Engineer: The target is an HPr domain-containing protein from Enterocloster: MIKSAFSASDNQTLYRNQMKLLIQTGCKYSCRVTVDLAGRRFNAKSMMHIGDIKAGDRFELLFDGEDEIRALEEYSRVLETD

The starting antibody Fv is: VH: QVQLQESGPGLVKPSETLSLTCTVSGFSISDGLWHWVRQAPGKGLEWLGVIYLGEITFYNTPFTSRLTISVDTSKNQFSLKLSSVTAADTAVYYCARYDSEGLDHWGQGTLVTVSS VL: EIVLTQSPDFQSVTPKEKVTITCRASQSVDSDLHWYQQKPDQSPKLLIKHASQSLSGIPSRFSGSGSGTDFTLTINSLEAEDAATYYCQQDGTNLLTFGQGTKLEIK

The predicted pose of the binder on its target:
């Protein structure tokens, strides 16, 4: 199991794109992807809980499975903001 | 004060498209998850589908070929289109918001009857 | 597809008694299960979220418990206004499902 920290953008257009990519990227990998949002954990592949991440939030993603490294690398690339 | 209100024709002919609109006030349609749920007379609740961020949709399996959920952000509305309706589609249709862990706000519902 | 099976389908109950309604999921939904009350000719109303979490404006006589596959809604000291149909709903996946409902009537 590996993890990395991420931030949701304060910019609404970028934030919305990040959330779309968060959901879409999870569909590519078989490993378990968990969001840790201020100590509360939920399935990153579930759209019902992804909506709890608000613009400007900090969160972590936890990866556990055979493709966990590839998943972390893609999530880091697609969710990265300056 | 979040409020949802369904609107649309109460009578639809078989084989035609059922079209409903949910008008949202007190909250932006651009946030949250927006659902359609229906209830046939005397029956239980049946989830139809959801839209998130104006474009990401999931539909209940029986409806994947007939159901479209879309948004109009300029009017703060989201809509349902259900094609090729039959008498089995007669129901009260609810729009609802999902926030935080459950469907916490519901419209009052609108009865749609499918009849020739 | 996660099927939710409620028990009982129907119950006629006496005021001030304790009522227990169960919901069984065909596979684990962890704590992603919610309870709704629907009175005749009204929209459903969220009662309990996330298996056991209370909500503002809901009487304290309503409580929920369980996790995984077995869940319970409890009404302590039933009141006449609690006559309604109760539904469980899961969102452990992106395909939401409801239980078939439990209708409570007052004797």
């Amino acid at each position: 199991m590996i993890k990395s920290a991420f931030s949701a953008s304060d910019n609404q257009t970028l934030y919305r794109n990040q959330m779309k990519l968060l959901i879409q990227t999870g569909c590519k990998y078989s490993c378990r992807v968990t969001v840790d949002l201020a100590g509360r954990r939920f399935n990153a592949k579930s759209m019902m809980h992804i909506g709890d991440i608000k613009a400007g939030d900090r969160f972590e993603l936890l990866f556990d499975g055979e493709d966990e490294i590839r998943a972390l690398e893609e999530y880091s690339r697609v969710l990265e903001t300056d | 004060q979040v409020q949802l209100q369904e609107s649309g024709p109460g009578l639809v002919k078989p084989s035609e498209t059922l079209s409903l609109t949910c008008t949202v006030s007190g909250f932006s349609i651009s946030d949250g998850l927006w659902h359609w749920v229906r209830q046939a007379p005397g029956k239980g609740l049946e989830w139809l589908g959801v839209i998130y961020l104006g474009e990401i949709t999931f539909y209940n399996t029986p409806f994947t070929s007939r159901l479209t959920i879309s948004v109009d952000t300029s009017k703060n509305q989201f809509s349902l289109k259900l094609s090729s309706v039959t008498a089995a589609d007669t129901a009260v249709y609810y729009c609802a918001r999902y926030d935080s862990e459950g469907l916490d706000h519901w419209g009052q519902g609108t009865l749609v009857t499918v009849s020739s | 597809e996660i099927v939710l099976t409620q028990s009982p389908d129907f119950q006629s109950v006496t005021p001030k008694e304790k009522v227990t309604i169960t919901c069984r999921a065909s596979q684990s939904v962890d704590s992603d299960l919610h309870w709704y009350q629907q009175k005749p000719d009204q929209s459903p109303k969220l009662l309990i979220k996330h298996a056991s979490q209370s909500l503002s404006g809901i009487p304290s006589r309503f409580s929920g418990s369980g996790s995984g596959t077995d869940f319970t809604l409890t009404i302590n000291s039933l009141e006449a206004e609690d006559a309604a149909t109760y539904y469980c709903q899961q969102d452990g996946t992106n395909l939401l499902t409801f239980g078939q409902g439990t209708k409570l009537e007052i004797k």

Analyst: Every structure and outcome here is a structural model's prediction, plausible but not confirmed by measurement.

Engineer: Numbering each chain sequentially, with target residues unprefixed, what comes of VH Leu53 to Gly, VL Asp32 to Tyr and VL Asn94 to Arg?

Analyst: Predicted binding is greatly reduced. Originally, VH Leu53 in CDR-H2 rests against the target's helical Arg16, Met19 and Lys20, while VL Asp32 hydrogen-bonds to His49 and VL Asn94 to the Met47 backbone. Glycine would give up that packing, but the variant has no reliable pose to confirm this.

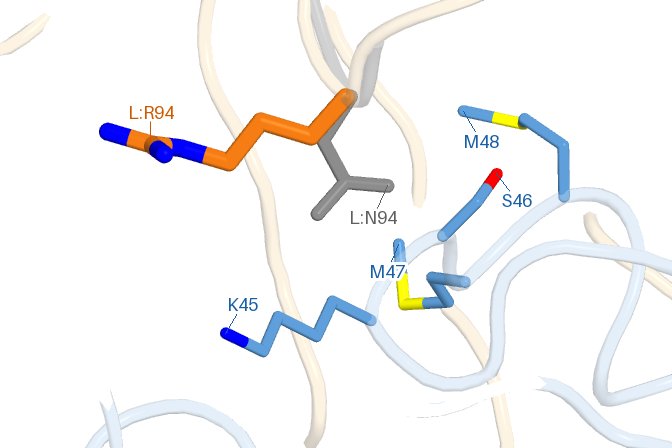
VL Asn94 to Arg is overlaid on the earlier pose near Ser46, Met47 and Met48, with the old side chain gray, the new orange and target residues blue. Each close-up shows one of several predicted models, with close polar atoms joined by dashes; the discussion ignores those that don't recur across predictions.

Engineer: What about VL Asn94 to Phe and VL Leu96 to Trp, in CDR-L3?

Analyst: The pair is computed to be unfavorable. Phenylalanine lacks asparagine's hydrogen-bonding amide, and tryptophan may crowd Met48, which VL Leu96 contacts. The new arrangement is uncertain.

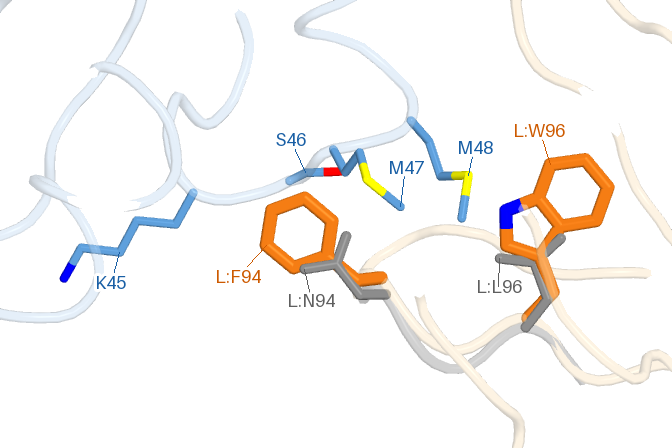
VL Asn94 to Phe and VL Leu96 to Trp are overlaid on the earlier pose beside Met47 and Met48.

Engineer: And VH Leu53 to Phe with VH Glu101 to Asp?

Analyst: Predicted binding is sharply reduced. No dependable pose emerges, but the ring may fit the helix poorly, and the shorter acid may miss the salt bridge VH Glu101 makes with Arg40.

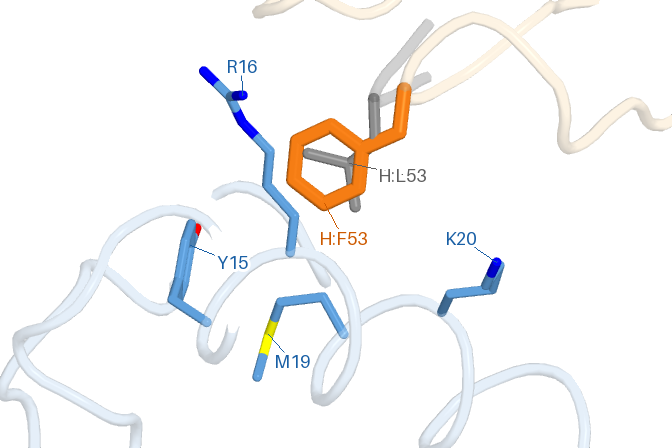
VH Leu53 to Phe appears with Arg16, Met19 and Lys20.

Engineer: How do VH Leu53 to Trp and VL Asp91 to Phe fare?

Analyst: They are computed to be unfavorable. Both put large rings where smaller residues already meet the target, at the helix and Met48 respectively. Crowding is plausible, though the pose is unresolved.

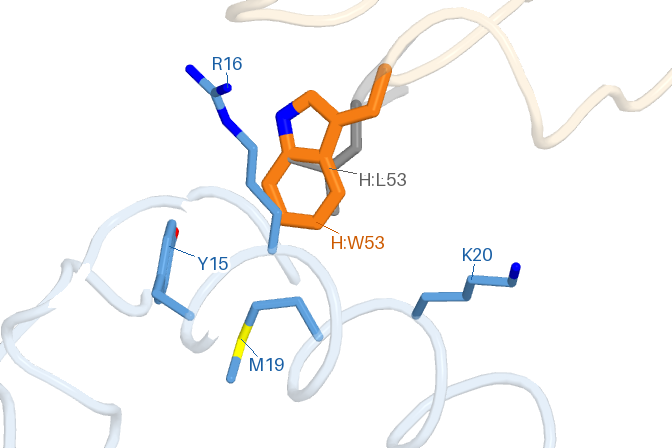
VH Leu53 to Trp is shown near Tyr15, Arg16, Met19 and Lys20.

Engineer: Suppose VH Leu53 to Trp comes with VH Leu33 to Ile?

Analyst: Predicted binding is reduced, so the starting design remains the incumbent. VH Leu33 in CDR-H1 lies against Met47 and Met48, and branching nearer the backbone could disturb that fit. Without a trustworthy pose, the cause stays open.

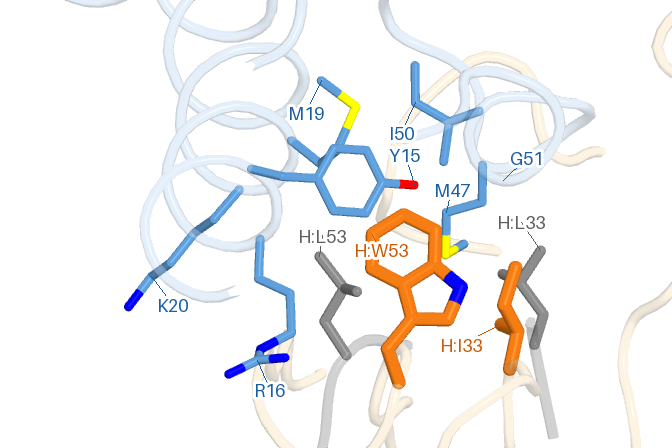
VH Leu53 to Trp and VH Leu33 to Ile appear with Arg16, Met19, Lys20 and Met47.

Engineer: What do VH Ile56 to Phe and VH Tyr98 to Lys do?

Analyst: Predicted binding is improved, making this the incumbent. In CDR-H2, VH Ile56 touches Lys20 and Met47, whereas phenylalanine spans Lys20, Ile23 and Gln24, probably covering the helix better. In CDR-H3, lysine replaces tyrosine's packing against Met48 with a hydrogen bond to its backbone. CDR-L3 also gains hydrogen bonds to Met48 and His49. Either mutation could be responsible.

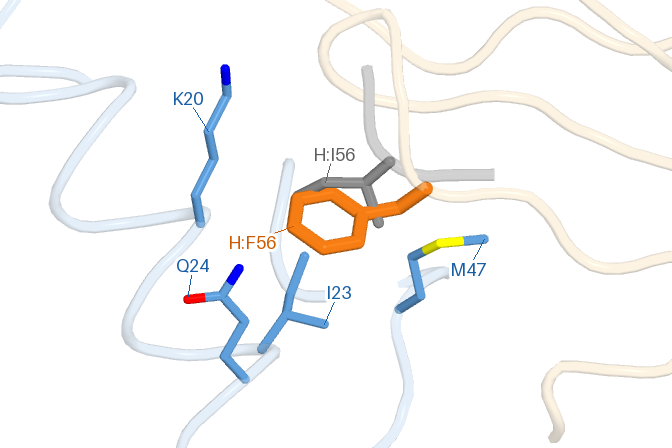
VH Ile56 to Phe is drawn with Lys20, Ile23, Gln24 and Met47.

Engineer: How about VH Ser100 to Arg, VL Gly92 to Lys and VL Thr93 to Glu?

Analyst: The combination is computed to be favorable, and all three carry forward. The old residues only graze the target. VH Arg100 reaches Asp52 and Lys54, hydrogen-bonding to the Asp52 backbone and forming a salt bridge with Asp57. VL Glu93 hydrogen-bonds to Asn43, while VL Lys92 makes little contact. Longer side chains seem to reach polar partners at the rim.

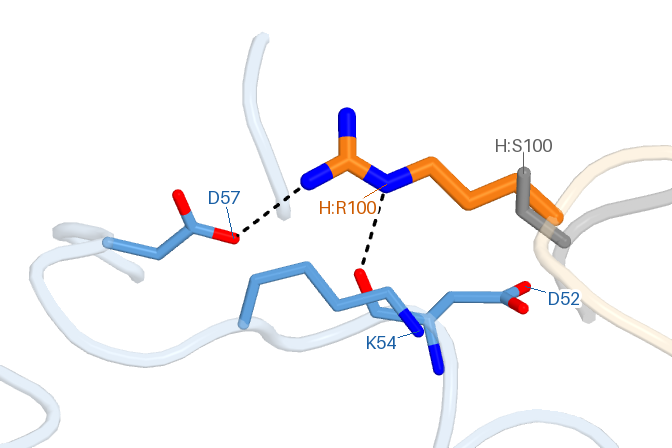
VH Ser100 to Arg is shown with Asp52, Lys54 and Asp57.

Engineer: What follows from VH Phe56 to Asn and VH Thr57 to Arg?

Analyst: Predicted binding is greatly reduced. Asparagine contacts Met47 instead of Lys20, Ile23 and Gln24, suggesting that a small polar group cannot cover the helix. VH Arg57, like the threonine, merely brushes Met47.

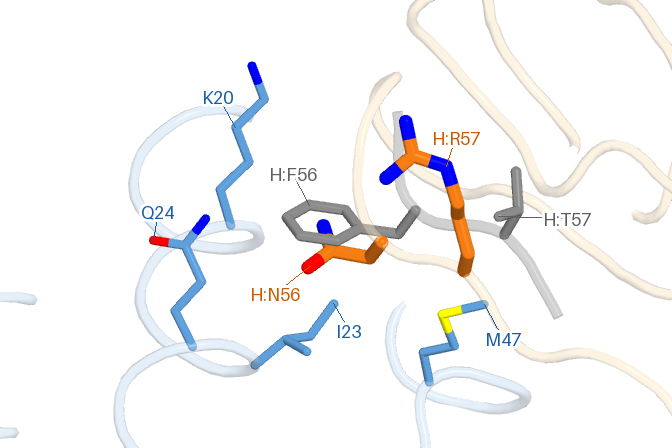
VH Phe56 to Asn and VH Thr57 to Arg appear near Lys20, Ile23, Gln24 and Met47.

Engineer: And VH Gly32 to Ser with VH Val50 to Phe?

Analyst: Predicted binding is improved, and this design becomes the incumbent. VH Val50 in CDR-H2 scarcely reaches Met47 and Met48, but phenylalanine presses against both, and aromatic rings suit methionine's polarizable side chain. CDR-L3 also gains contacts along that loop. VH position 32 has no consistent contact before or after, so the ring is the likelier contributor, though it is not isolated.

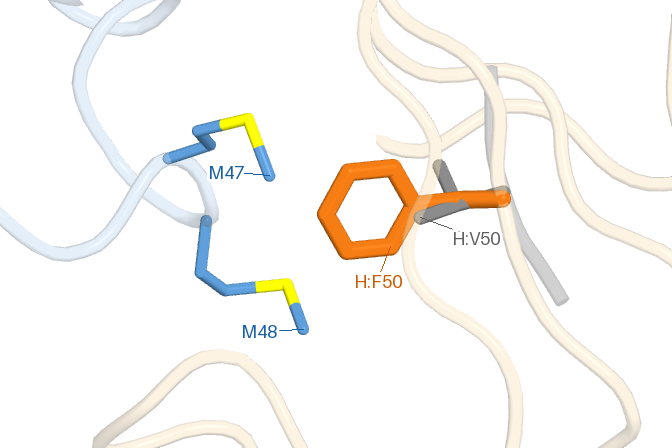
VH Val50 to Phe is drawn beside Met47 and Met48.

Engineer: What about VH Phe56 to Met and, in CDR-L2, VL His50 to Tyr?

Analyst: That is computed to be strongly unfavorable. Methionine keeps Lys20, Ile23 and Met47 but loses Gln24, while tyrosine contacts Arg40 as histidine does. Some packing against Lys54 and Met47 disappears elsewhere. A flexible chain may replace a flat ring poorly, though these modest changes hardly explain so large an effect.

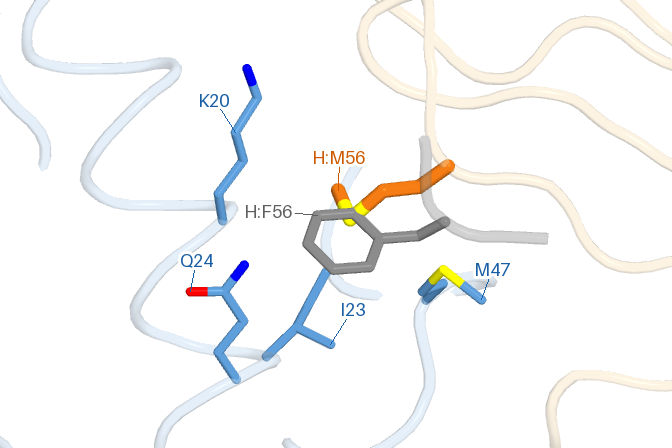
VH Phe56 to Met appears with Lys20, Ile23, Gln24 and Met47.

Engineer: How do VH Asp99 to Val and VL Asn94 to Arg compare with the incumbent?

Analyst: Predicted binding is sharply reduced. Valine trades a salt bridge with Lys54 for a backbone hydrogen bond. VL Asn94 hydrogen-bonds to Ser46 and the backbones of Met47 and Met48, and arginine loses that whole network, probably being too long to fit.

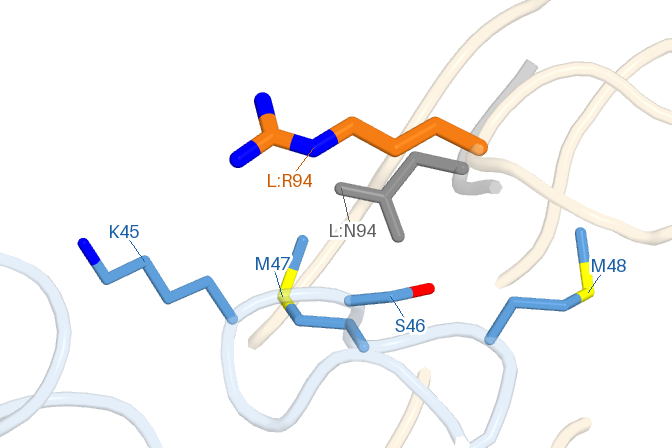
VL Asn94 to Arg is shown along Lys45, Ser46, Met47 and Met48.

Engineer: What happens with VH Lys98 to Tyr and VL Glu93 to Asn?

Analyst: The pair is computed to be unfavorable. Tyrosine still touches Met48 but lacks lysine's hydrogen bond to that backbone and the salt bridge it makes with Asp52 in the incumbent. The shorter VL Asn93 loses the bond to Asn43. Both polar losses may matter.

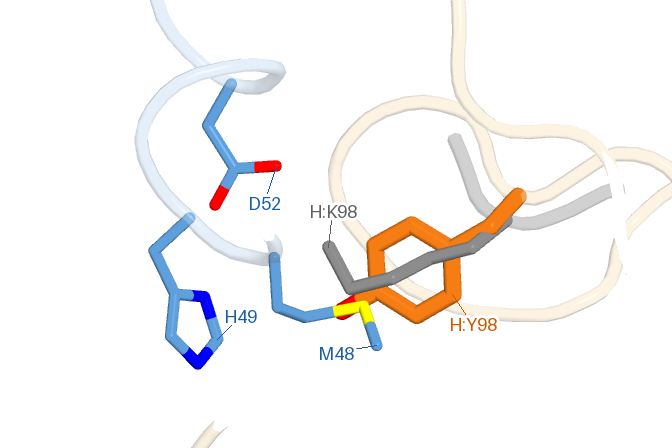
VH Lys98 to Tyr is drawn with Met48, His49 and Asp52.

Engineer: And VH Leu53 to Val with VH Asp99 to Glu?

Analyst: Predicted binding is reduced. Valine only skims Arg16, apparently too short to reach Met19 and Lys20. Glutamate keeps the charge yet exchanges the Lys54 salt bridge for a backbone hydrogen bond, so length seems to matter there too.

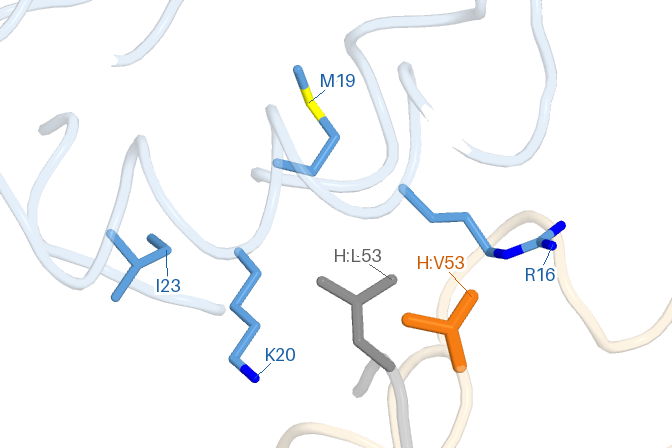
VH Leu53 to Val appears near Arg16, Met19 and Lys20.

Engineer: What of VH Ser30 to Asp, VH Asp31 to Glu and VH Phe58 to Met?

Analyst: Together they are computed to be unfavorable. VH positions 30 and 58 keep their respective contacts with Arg16 and Met47. However, VH Glu31 loses aspartate's salt bridge with Arg16, and VH Leu53 no longer packs against that arginine. Placement of charge in CDR-H1 may count for more than its amount.

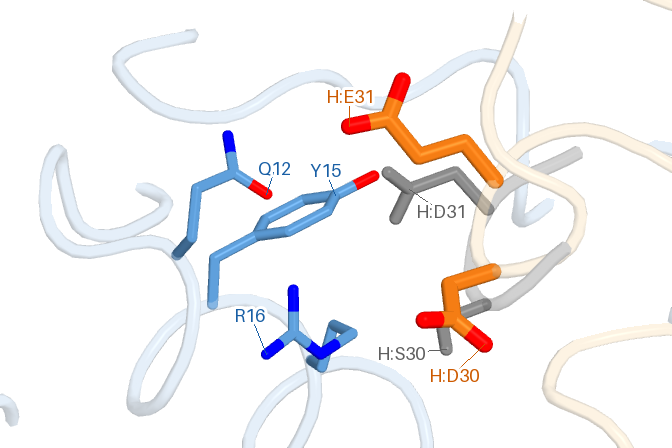
VH Asp31 to Glu and VH Ser30 to Asp are shown with Gln12, Tyr15 and Arg16.

Engineer: How about VH Leu53 to Gln and VH Phe56 to Ile?

Analyst: Predicted binding is greatly reduced. Glutamine gains a hydrogen bond to the Arg16 backbone but loses Met19, and isoleucine loses Lys20 and Gln24. The new bond apparently cannot make up for thinner nonpolar coverage of the helix.

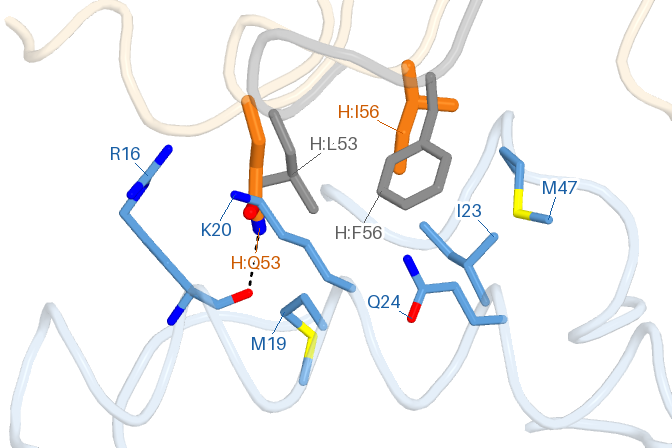
VH Leu53 to Gln and VH Phe56 to Ile appear with Arg16, Met19, Lys20, Ile23 and Gln24.

Engineer: What do VH Lys98 to Leu, VH Arg100 to Ser and VL Asn94 to Ser give?

Analyst: They are computed to be highly unfavorable. The pose is uncertain, but leucine cannot pair with Asp52, and the serines may fall short of Lys54 and the loop from Ser46 to Met48.

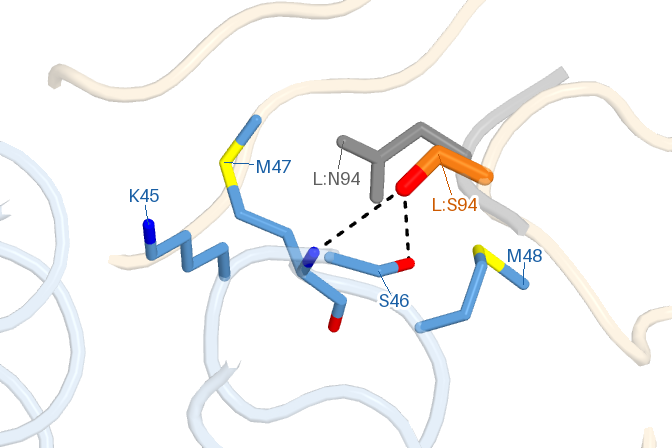
VL Asn94 to Ser is drawn beside Ser46, Met47 and Met48.

Engineer: And VH Lys98 to Phe with VL Lys92 to Gly?

Analyst: Predicted binding is steeply reduced. Phenylalanine cannot reproduce lysine's polar bonds to Met48 and Asp52. VL Lys92 hardly meets the target, though glycine might loosen CDR-L3. No reliable pose supports either explanation.

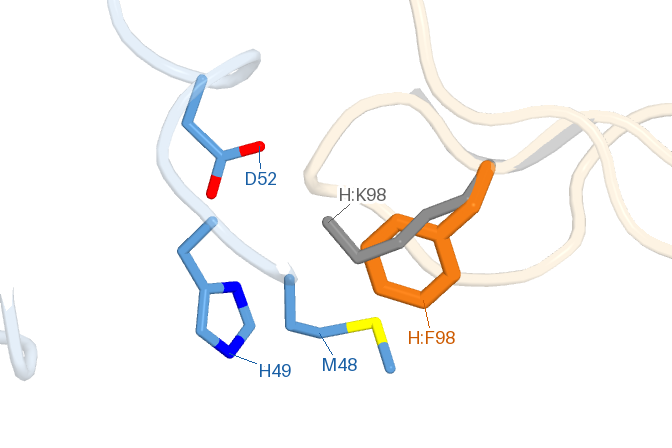
VH Lys98 to Phe is overlaid on the earlier pose near Met48, His49 and Asp52.

Engineer: Which design is best overall?

Analyst: The incumbent, whose predicted binding is greatly improved over the start. It carries VH Ser32, VH Phe50, VH Phe56, VH Lys98, VH Arg100, VL Lys92 and VL Glu93: VH: QVQLQESGPGLVKPSETLSLTCTVSGFSISDSLWHWVRQAPGKGLEWLGFIYLGEFTFYNTPFTSRLTISVDTSKNQFSLKLSSVTAADTAVYYCARKDREGLDHWGQGTLVTVSS VL: EIVLTQSPDFQSVTPKEKVTITCRASQSVDSDLHWYQQKPDQSPKLLIKHASQSLSGIPSRFSGSGSGTDFTLTINSLEAEDAATYYCQQDKENLLTFGQGTKLEIK

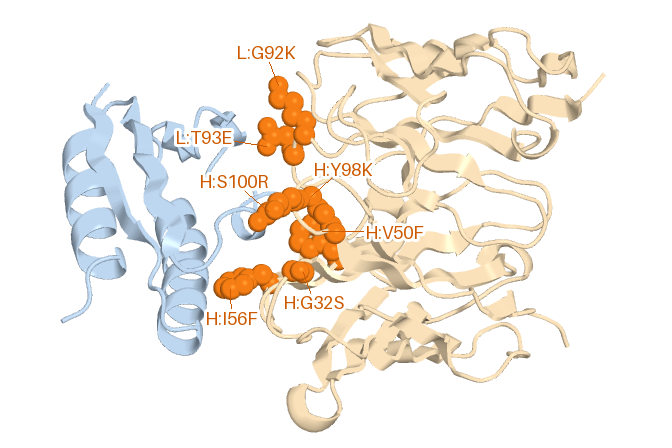
The final complex shows the target in pale blue and the binder in pale orange, with mutated side chains as orange spheres.

Engineer: What does this target want from a binder?

Analyst: The predictions favor nonpolar packing around Met47 and Met48, from VH Leu33, VH Phe50, VH Phe58 and VL Leu96, with VL Asn94's compact amide and VH Lys98's amine bonding to that loop's backbone. Along the helix, they favor leucine at VH position 53 and an aromatic ring at VH position 56. Around these, well-placed charges pair VH Asp31 with Arg16, VH Glu55 with Lys20, VH Lys98 with Asp52 and VH Asp99 with Lys54, while VL Glu93 reaches Asn43.

Because the mutations come in groups, single-position lessons remain inferences. Still, the predictions argue against shrinking or enlarging VH Leu53, replacing VH Phe56 or VL Asn94, removing the charge of VH Lys98, or lengthening the salt-bridging VH aspartates.